# Reading an antibody interface with a DUF2513 protein

The target is a DUF2513 domain-containing protein from Bradyrhizobium.

Target sequence: MTDAEKNQSKLDLHMALLARIVARFVSDGLAAHDIDSRGAKEFIGVDEDQAVFGAVLIWMLDEKIITARQVTGRPPRGPIALLGAQLTAKGLSIVRQPLGGGDTVETRIKNADGGNSTWSNIGDLIGGIAGGLIKSVSSG

Starting antibody Fv, numbered sequentially along each chain: VH: QVQLVQSGAEVKKPGASVKVSCKAFGYTFTDFAIHWVRQAPGQGLEWVGWINPKKGKTNYAQKFQGRVTMTRDTSISTAYMELSRLRSDDTAVYYCARNMKERITFAIWGQGTMVTVSS VL: DIQMTQSPSSVSASVGDRVTIACRASESIFLLLNWYQQRPGKAPQLLIKAASRLHSGVPSRFSGSGSGTDFTLTINSLQPEDFATYYCQQNFSIPFTFGGGTKLEIK

Folding the sequences together gives this model.
Amino acid sequence: MTDAEKNQSKLDLHMALLARIVARFVSDGLAAHDIDSRGAKEFIGVDEDQAVFGAVLIWMLDEKIITARQVTGRPPRGPIALLGAQLTAKGLSIVRQPLGGGDTVETRIKNADGGNSTWSNIGDLIGGIAGGLIKSVSSG
Amino acid sequence: QVQLVQSGAEVKKPGASVKVSCKAFGYTFTDFAIHWVRQAPGQGLEWVGWINPKKGKTNYAQKFQGRVTMTRDTSISTAYMELSRLRSDDTAVYYCARNMKERITFAIWGQGTMVTVSS
Amino acid sequence: DIQMTQSPSSVSASVGDRVTIACRASESIFLLLNWYQQRPGKAPQLLIKAASRLHSGVPSRFSGSGSGTDFTLTINSLQPEDFATYYCQQNFSIPFTFGGGTKLEIK
Repeated sequence: MTDAEKNQSKLDLHMALLARIVARFVSDGLAAHDIDSRGAKEFIGVDEDQAVFGAVLIWMLDEKIITARQVTGRPPRGPIALLGAQLTAKGLSIVRQPLGGGDTVETRIKNADGGNSTWSNIGDLIGGIAGGLIKSVSSG
Repeated sequence: QVQLVQSGAEVKKPGASVKVSCKAFGYTFTDFAIHWVRQAPGQGLEWVGWINPKKGKTNYAQKFQGRVTMTRDTSISTAYMELSRLRSDDTAVYYCARNMKERITFAIWGQGTMVTVSS
Repeated sequence: DIQMTQSPSSVSASVGDRVTIACRASESIFLLLNWYQQRPGKAPQLLIKAASRLHSGVPSRFSGSGSGTDFTLTINSLQPEDFATYYCQQNFSIPFTFGGGTKLEIK
């Protein structure tokens, strides 16, 4: 790990995870998922500590970006599992948020590998929209 | 120590081409995009384009499309920017810069390469 | 292309002063704004990412705020090393445009 990678903030890590989790939900539409906080590699293809991955999942539940039929385990520190997790109407509206020029959060997700965005940038958009910090594109 | 080291200053005539190199040290070259930014004397900064070193995919600002080519050689951890059909208003310092991990934010910059285009 | 307009283009101030620099985007860029400091003859250095998050090692006298189209950089209690040119940059869409710069000069 380079010195630059060591200086990356925990919030940057959380924003990248948020975007990857949303991307995973978007890839299967409205399909439900069973998610174990110990299984970040299985769900989003990235190794991550279960406490870090679980914290982002809990935040998404608290912000009503996702819902689950059941949450089990020992939050906030122990492993958790979400059974039947899905994007909510709020989560879907965030994904479809217009960004100008026919662009949306969804199009940014689909183009993340070769586009003009990276995962942390996409996470910042999702987090800002969910928290009410970012006004709609049309108000500018 | 993470750093980017660029090739030396160039003097060119209008109509010629220039190729600037940017050698990366201290990190895994293929994990981060390299951007090119120029600054004309006494002027502000202008984004030229970027390359993904892993697959060589590029994106250029529209004003440079057709005149700029960005490449890389992963075996020597080096990115290149070639600008053709040079004009006097291409006179600038050309910087390479690297993203932070997964974020378009330029925390690491090369020292700059002065390209002078004059008759 | 998204135009980034900085004001003022230059400012004279004394050590110990508080200075604010404005940056306006021609359309919403949400929170996707960076601030850079450039000293004469040097490459730019990152100060602030995501409108308000200080880069590692940046003194706490620097702060950023704003979202959407209107952003500010504030420097509290200017130090001699702060006399430089400051640039905002949007990282929302290509081309990743910069503001025209604000030159901060000693009075």

All structures and binding effects here come from computation, not measurement.

## CDR-H3 and the surrounding loops

Q: After heavy-chain E102H and light-chain F92Q, does binding go down?

A: Yes, predicted binding falls sharply. In the starting design, E102 forms a salt bridge with target R20, lies against W119 and makes a backbone hydrogen bond with S120. Light-chain F92 rests on target L99 and R108. The variant cannot be placed reliably, and losing either the charge or the aromatic ring could be responsible. The start remains the working design.

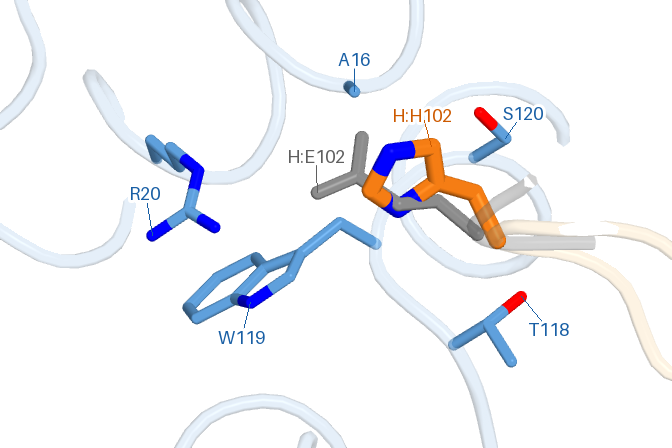
Heavy-chain E102H near target R20, W119 and S120, with the old side chain gray, the new one orange and the target residues blue. Each close-up shows one of several predicted models, with close polar atoms joined by dashes; only those that persist from model to model count as bonds in the text.

Q: Is this binder improved by light-chain L32Y and F92W?

A: It appears not; predicted binding is far worse, with no dependable pose. L32 normally fits against target N121 and L125. Both replacements are larger, so crowding is plausible.

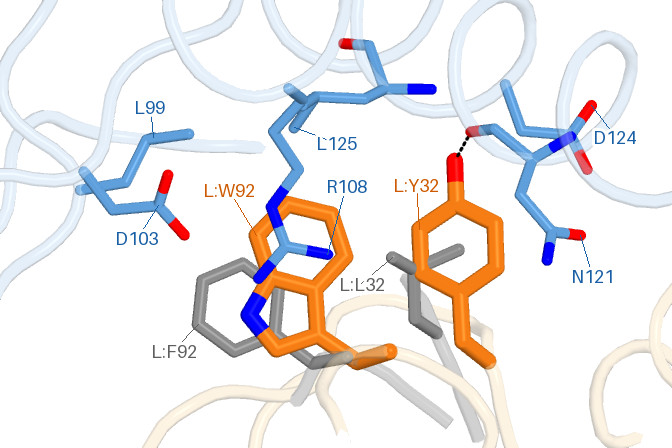
Light-chain L32Y and F92W near target L99, R108, N121 and L125.

Q: Should I worry that heavy-chain K101Q and I104S might wreck binding?

A: Yes, binding is predicted to worsen greatly, and the pose is uncertain. K101 bonds to target Q8 through its backbone, while I104 only grazes target S117, T118 and N121. These contacts do not readily explain such a loss.

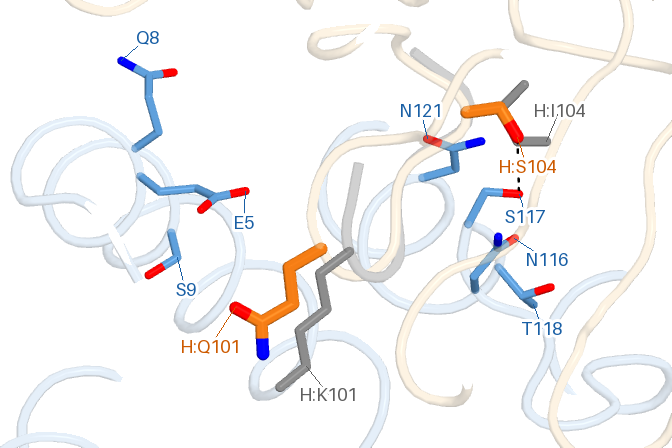
Heavy-chain K101Q and I104S near target Q8, T118 and N121.

Q: Does binding drop after light-chain L31F and L32V?

A: Yes, computed binding drops steeply, and no clear pose emerges. These CDR-L1 leucines cover target I134, N121 and L125. Both replacements are hydrophobic too, suggesting that shape matters.

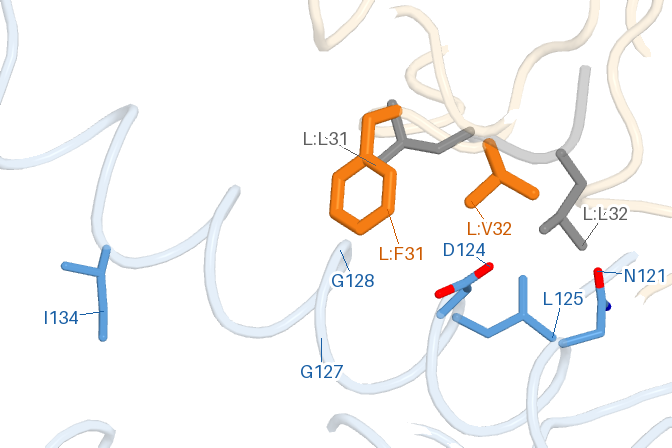
Light-chain L31F and L32V near target N121, L125 and I134.

Q: Do light-chain L31I and F96D improve the binder?

A: Apparently not; predicted binding is much weaker, without a trustworthy pose. L31 touches target I134, whereas F96 has no lasting target contact. A charge at 96, typically near the heavy chain, might disturb the antibody itself.

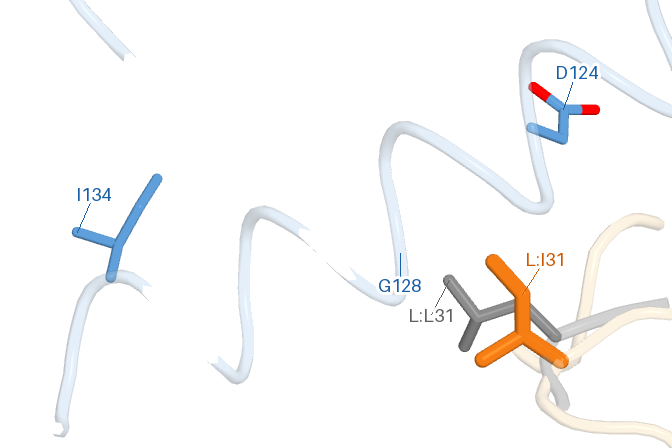
Light-chain L31I near target D124 and I134.

Q: I'm worried about light-chain L32S and S93V. Should I be?

A: Yes, a large loss is predicted, leaving the pose unresolved. S93 merely brushes target R108. Serine at 32 would offer target L125 much less nonpolar surface, which may contribute.

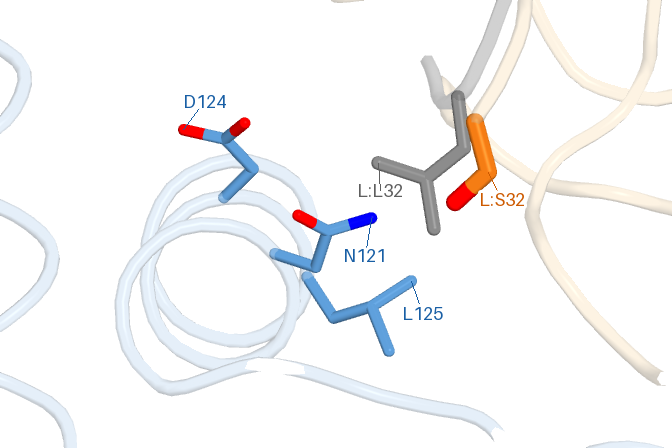
Light-chain L32S near target N121 and L125.

Q: With heavy-chain F32N and E102S, does binding go down?

A: Yes, modelled binding falls a long way, with no reliable placement. F32 normally leans on target E5, and serine at 102 cannot reproduce the salt bridge to target R20. Either change could matter.

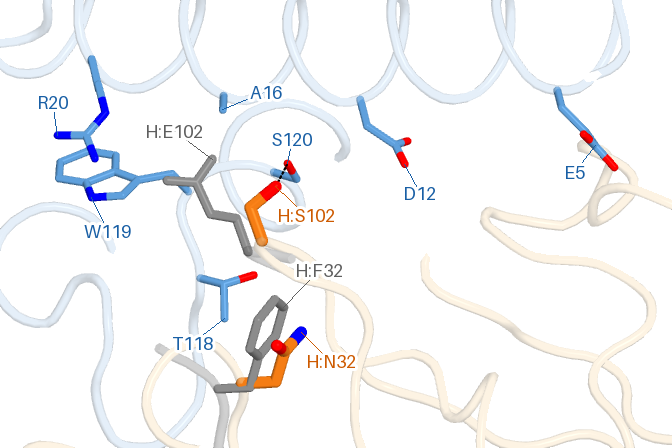
Heavy-chain F32N and E102S near target E5, R20 and W119.

Q: Is the binder improved by light-chain S56Y and I94K?

A: It appears so; predicted binding improves, and both mutations enter the working design. S56 sits against target N7, while Y56 meets Q8, perhaps giving that helix a broader surface to rest on. Neither residue at 94 holds a target contact, though the two effects cannot be separated. Elsewhere, light-chain L31 gains contact with target D124, and heavy-chain K101 loses its bond to target Q8.

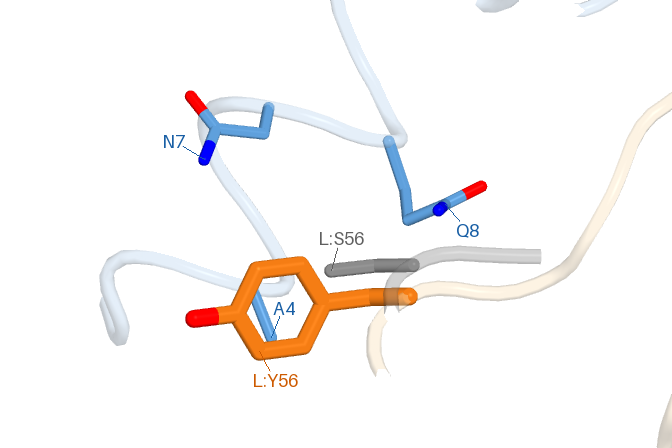
Light-chain S56Y near target A4, N7 and Q8.

## The salt bridges and their neighbors

Q: Should I fear for binding with heavy-chain E102D and light-chain F30Y?

A: Yes, it is predicted to be far weaker. Y30 keeps the contacts with target L99 and L125 and adds I134. D102, however, loses the bridge to target R20 and instead touches A16 and bonds to the L13 backbone. The pose shifts, separating heavy-chain R103 from target D12 and CDR-H2 from target G115 and N116. Aspartate may have the charge but lack the reach.

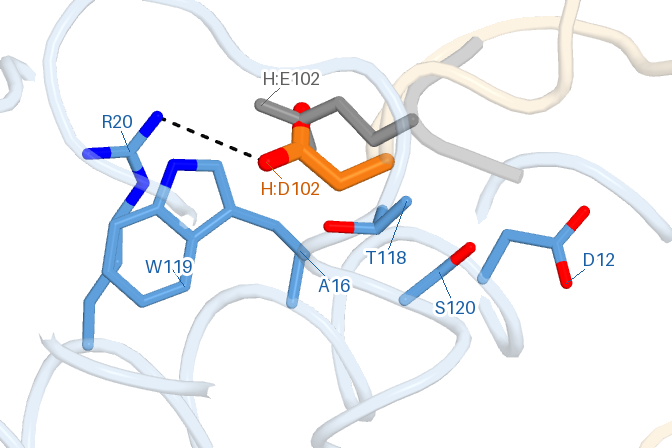
Heavy-chain E102D near target A16, R20 and S120.

Q: After light-chain K49Y and R53K, does binding fall?

A: No, it stays about level in the prediction, so the working design is unchanged. Position 49 trades its salt bridge with target D12 for packing against Q8. K53 also lets go of target D12 but keeps L11 and the bridge to D124. These light-chain links to D12 therefore seem replaceable.

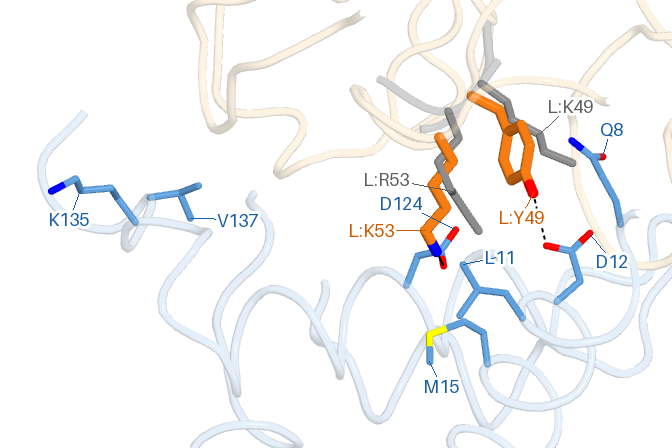
Light-chain K49Y and R53K near target Q8, L11, D12 and D124.

Q: Do light-chain L32N and K49H make a better binder?

A: It appears not; computed binding worsens. H49 replaces the salt bridge to target D12 with a hydrogen bond. N32, like leucine in the working design, only skims the target. The pose shifts, and despite new contacts elsewhere, heavy-chain W50 and N52 leave target N116 and G115, and light-chain L31 leaves D124. That rearrangement may explain the cost.

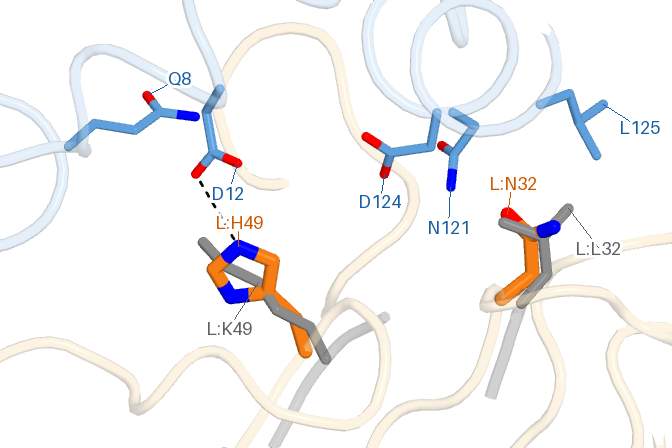
Light-chain L32N and K49H near target D12, N121 and L125.

Q: Might heavy-chain W50N and light-chain H55F wreck binding?

A: No, they seem to leave predicted binding alone, and neither is kept. Heavy-chain W50 and N52 give up their packing on the target loop at G115 and N116. Meanwhile, F55 settles against target A4 and Q8, where histidine hardly reaches Q8. The gain may offset the loss.

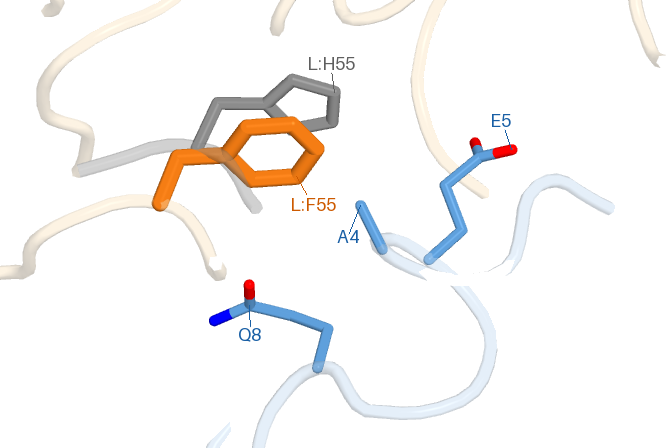
Light-chain H55F near target A4 and Q8.

Q: Does binding decline with heavy-chain E102Y and light-chain R53E?

A: Yes, the predicted decline is severe, and no convincing pose remains. Tyrosine removes the charge paired with target R20. E53 puts an acid where arginine pairs with target D12 and D124, so repulsion probably adds to the problem.

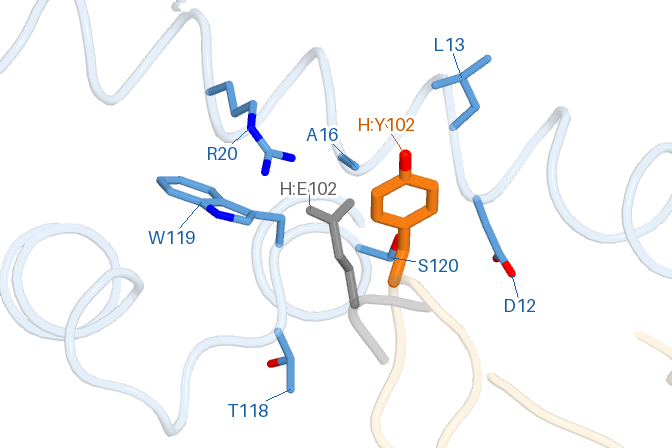
Heavy-chain E102Y, overlaid on the working design's pose, near target R20, W119 and S120.

## Around the target helix at N121

Q: Is this binder improved by light-chain L32H and S93R?

A: Apparently not; modelled binding is far worse. H32 gains a hydrogen bond to the backbone of target N121. R93 bridges to target D103 but sits close to the positive R108. Repulsion there, plus lost packing on target G115, N116 and D124, may outweigh the new bonds.

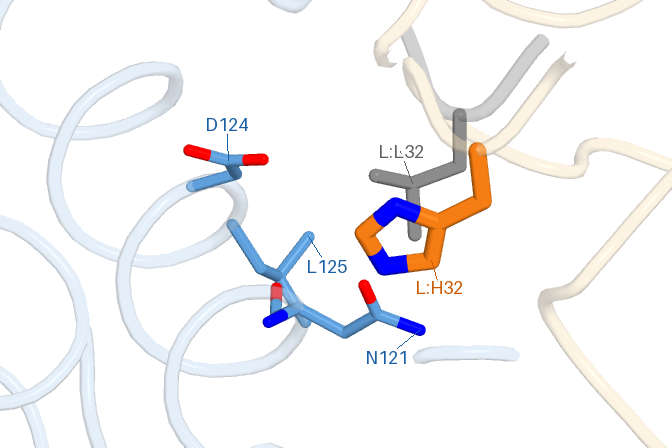
Light-chain L32H near target N121, D124 and L125.

Q: Should heavy-chain N52D and light-chain L32Y worry me?

A: Yes, binding is expected to suffer badly, and the pose cannot be pinned down. N52 hydrogen-bonds to the backbone of target G115, a role aspartate may not fill. Tyrosine at 32 could again fit poorly beside target N121.

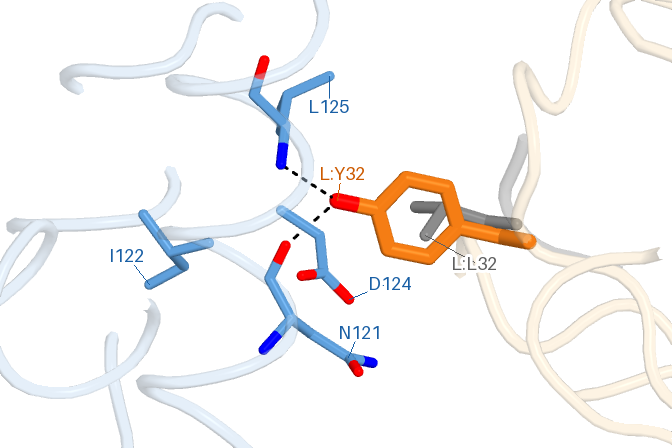
Light-chain L32Y near target N121, D124 and L125.

Q: After light-chain L31V and N91D, does binding go down?

A: No, predicted binding goes up instead, and both mutations are kept. V31 preserves the contact with target D124. Position 91 now hydrogen-bonds to target N121 through its side chain rather than its backbone. Heavy-chain R103 gains hydrogen bonds to target S120, and light-chain L32 closes onto target N121. Together, the mutations may seat this helix more snugly.

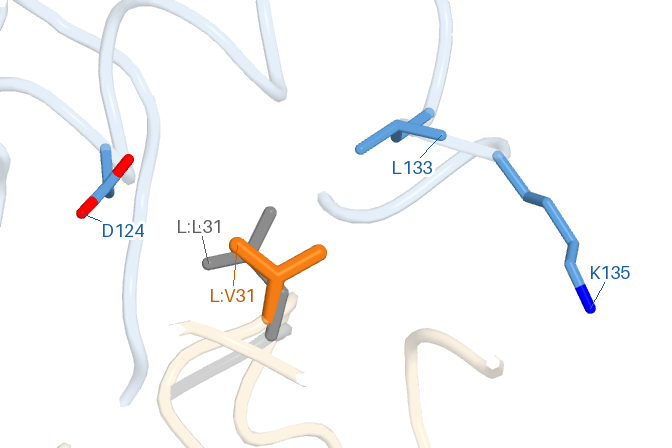
Light-chain L31V near target D124, L133 and K135.

## The whole interface

The best design carries light-chain L31V, S56Y, N91D and I94K. It is predicted to bind far better than the start, with moderate confidence in the modelled interface.

Its sequence: VH: QVQLVQSGAEVKKPGASVKVSCKAFGYTFTDFAIHWVRQAPGQGLEWVGWINPKKGKTNYAQKFQGRVTMTRDTSISTAYMELSRLRSDDTAVYYCARNMKERITFAIWGQGTMVTVSS VL: DIQMTQSPSSVSASVGDRVTIACRASESIFVLLNWYQQRPGKAPQLLIKAASRLHYGVPSRFSGSGSGTDFTLTINSLQPEDFATYYCQQDFSKPFTFGGGTKLEIK

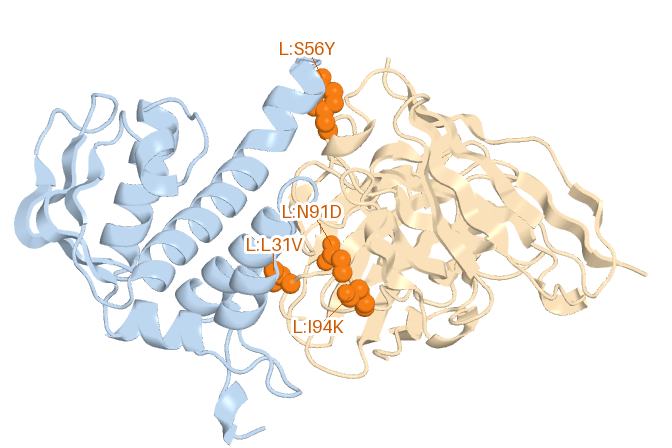
The final complex, with the target pale blue, the binder pale orange and side chains that differ from the start as orange spheres.

Every variant changes a pair of residues, so preferences at single positions are inferences. In the heavy chain, the predictions favor glutamate at 102, long enough to reach target R20, and arginine at 103 to engage target S120 and D124. Beside them, I104 rests on target T118.

In the light chain, they favor phenylalanines at 30 and 92 and leucine at 32 over the hydrophobic patch around target L99 and L125. A positive residue at 53 suits target D124. Valine at 31 with aspartate at 91 does well, as does tyrosine at 56 with lysine at 94. Light-chain 49 and 55 and heavy-chain 50 look more adaptable.

The predictions argue against replacing heavy-chain E102, even with aspartate, or light-chain L32, since every variant that does so fares worse. They also discourage placing an acid beside target D12 and D124, or a positive charge beside target R108.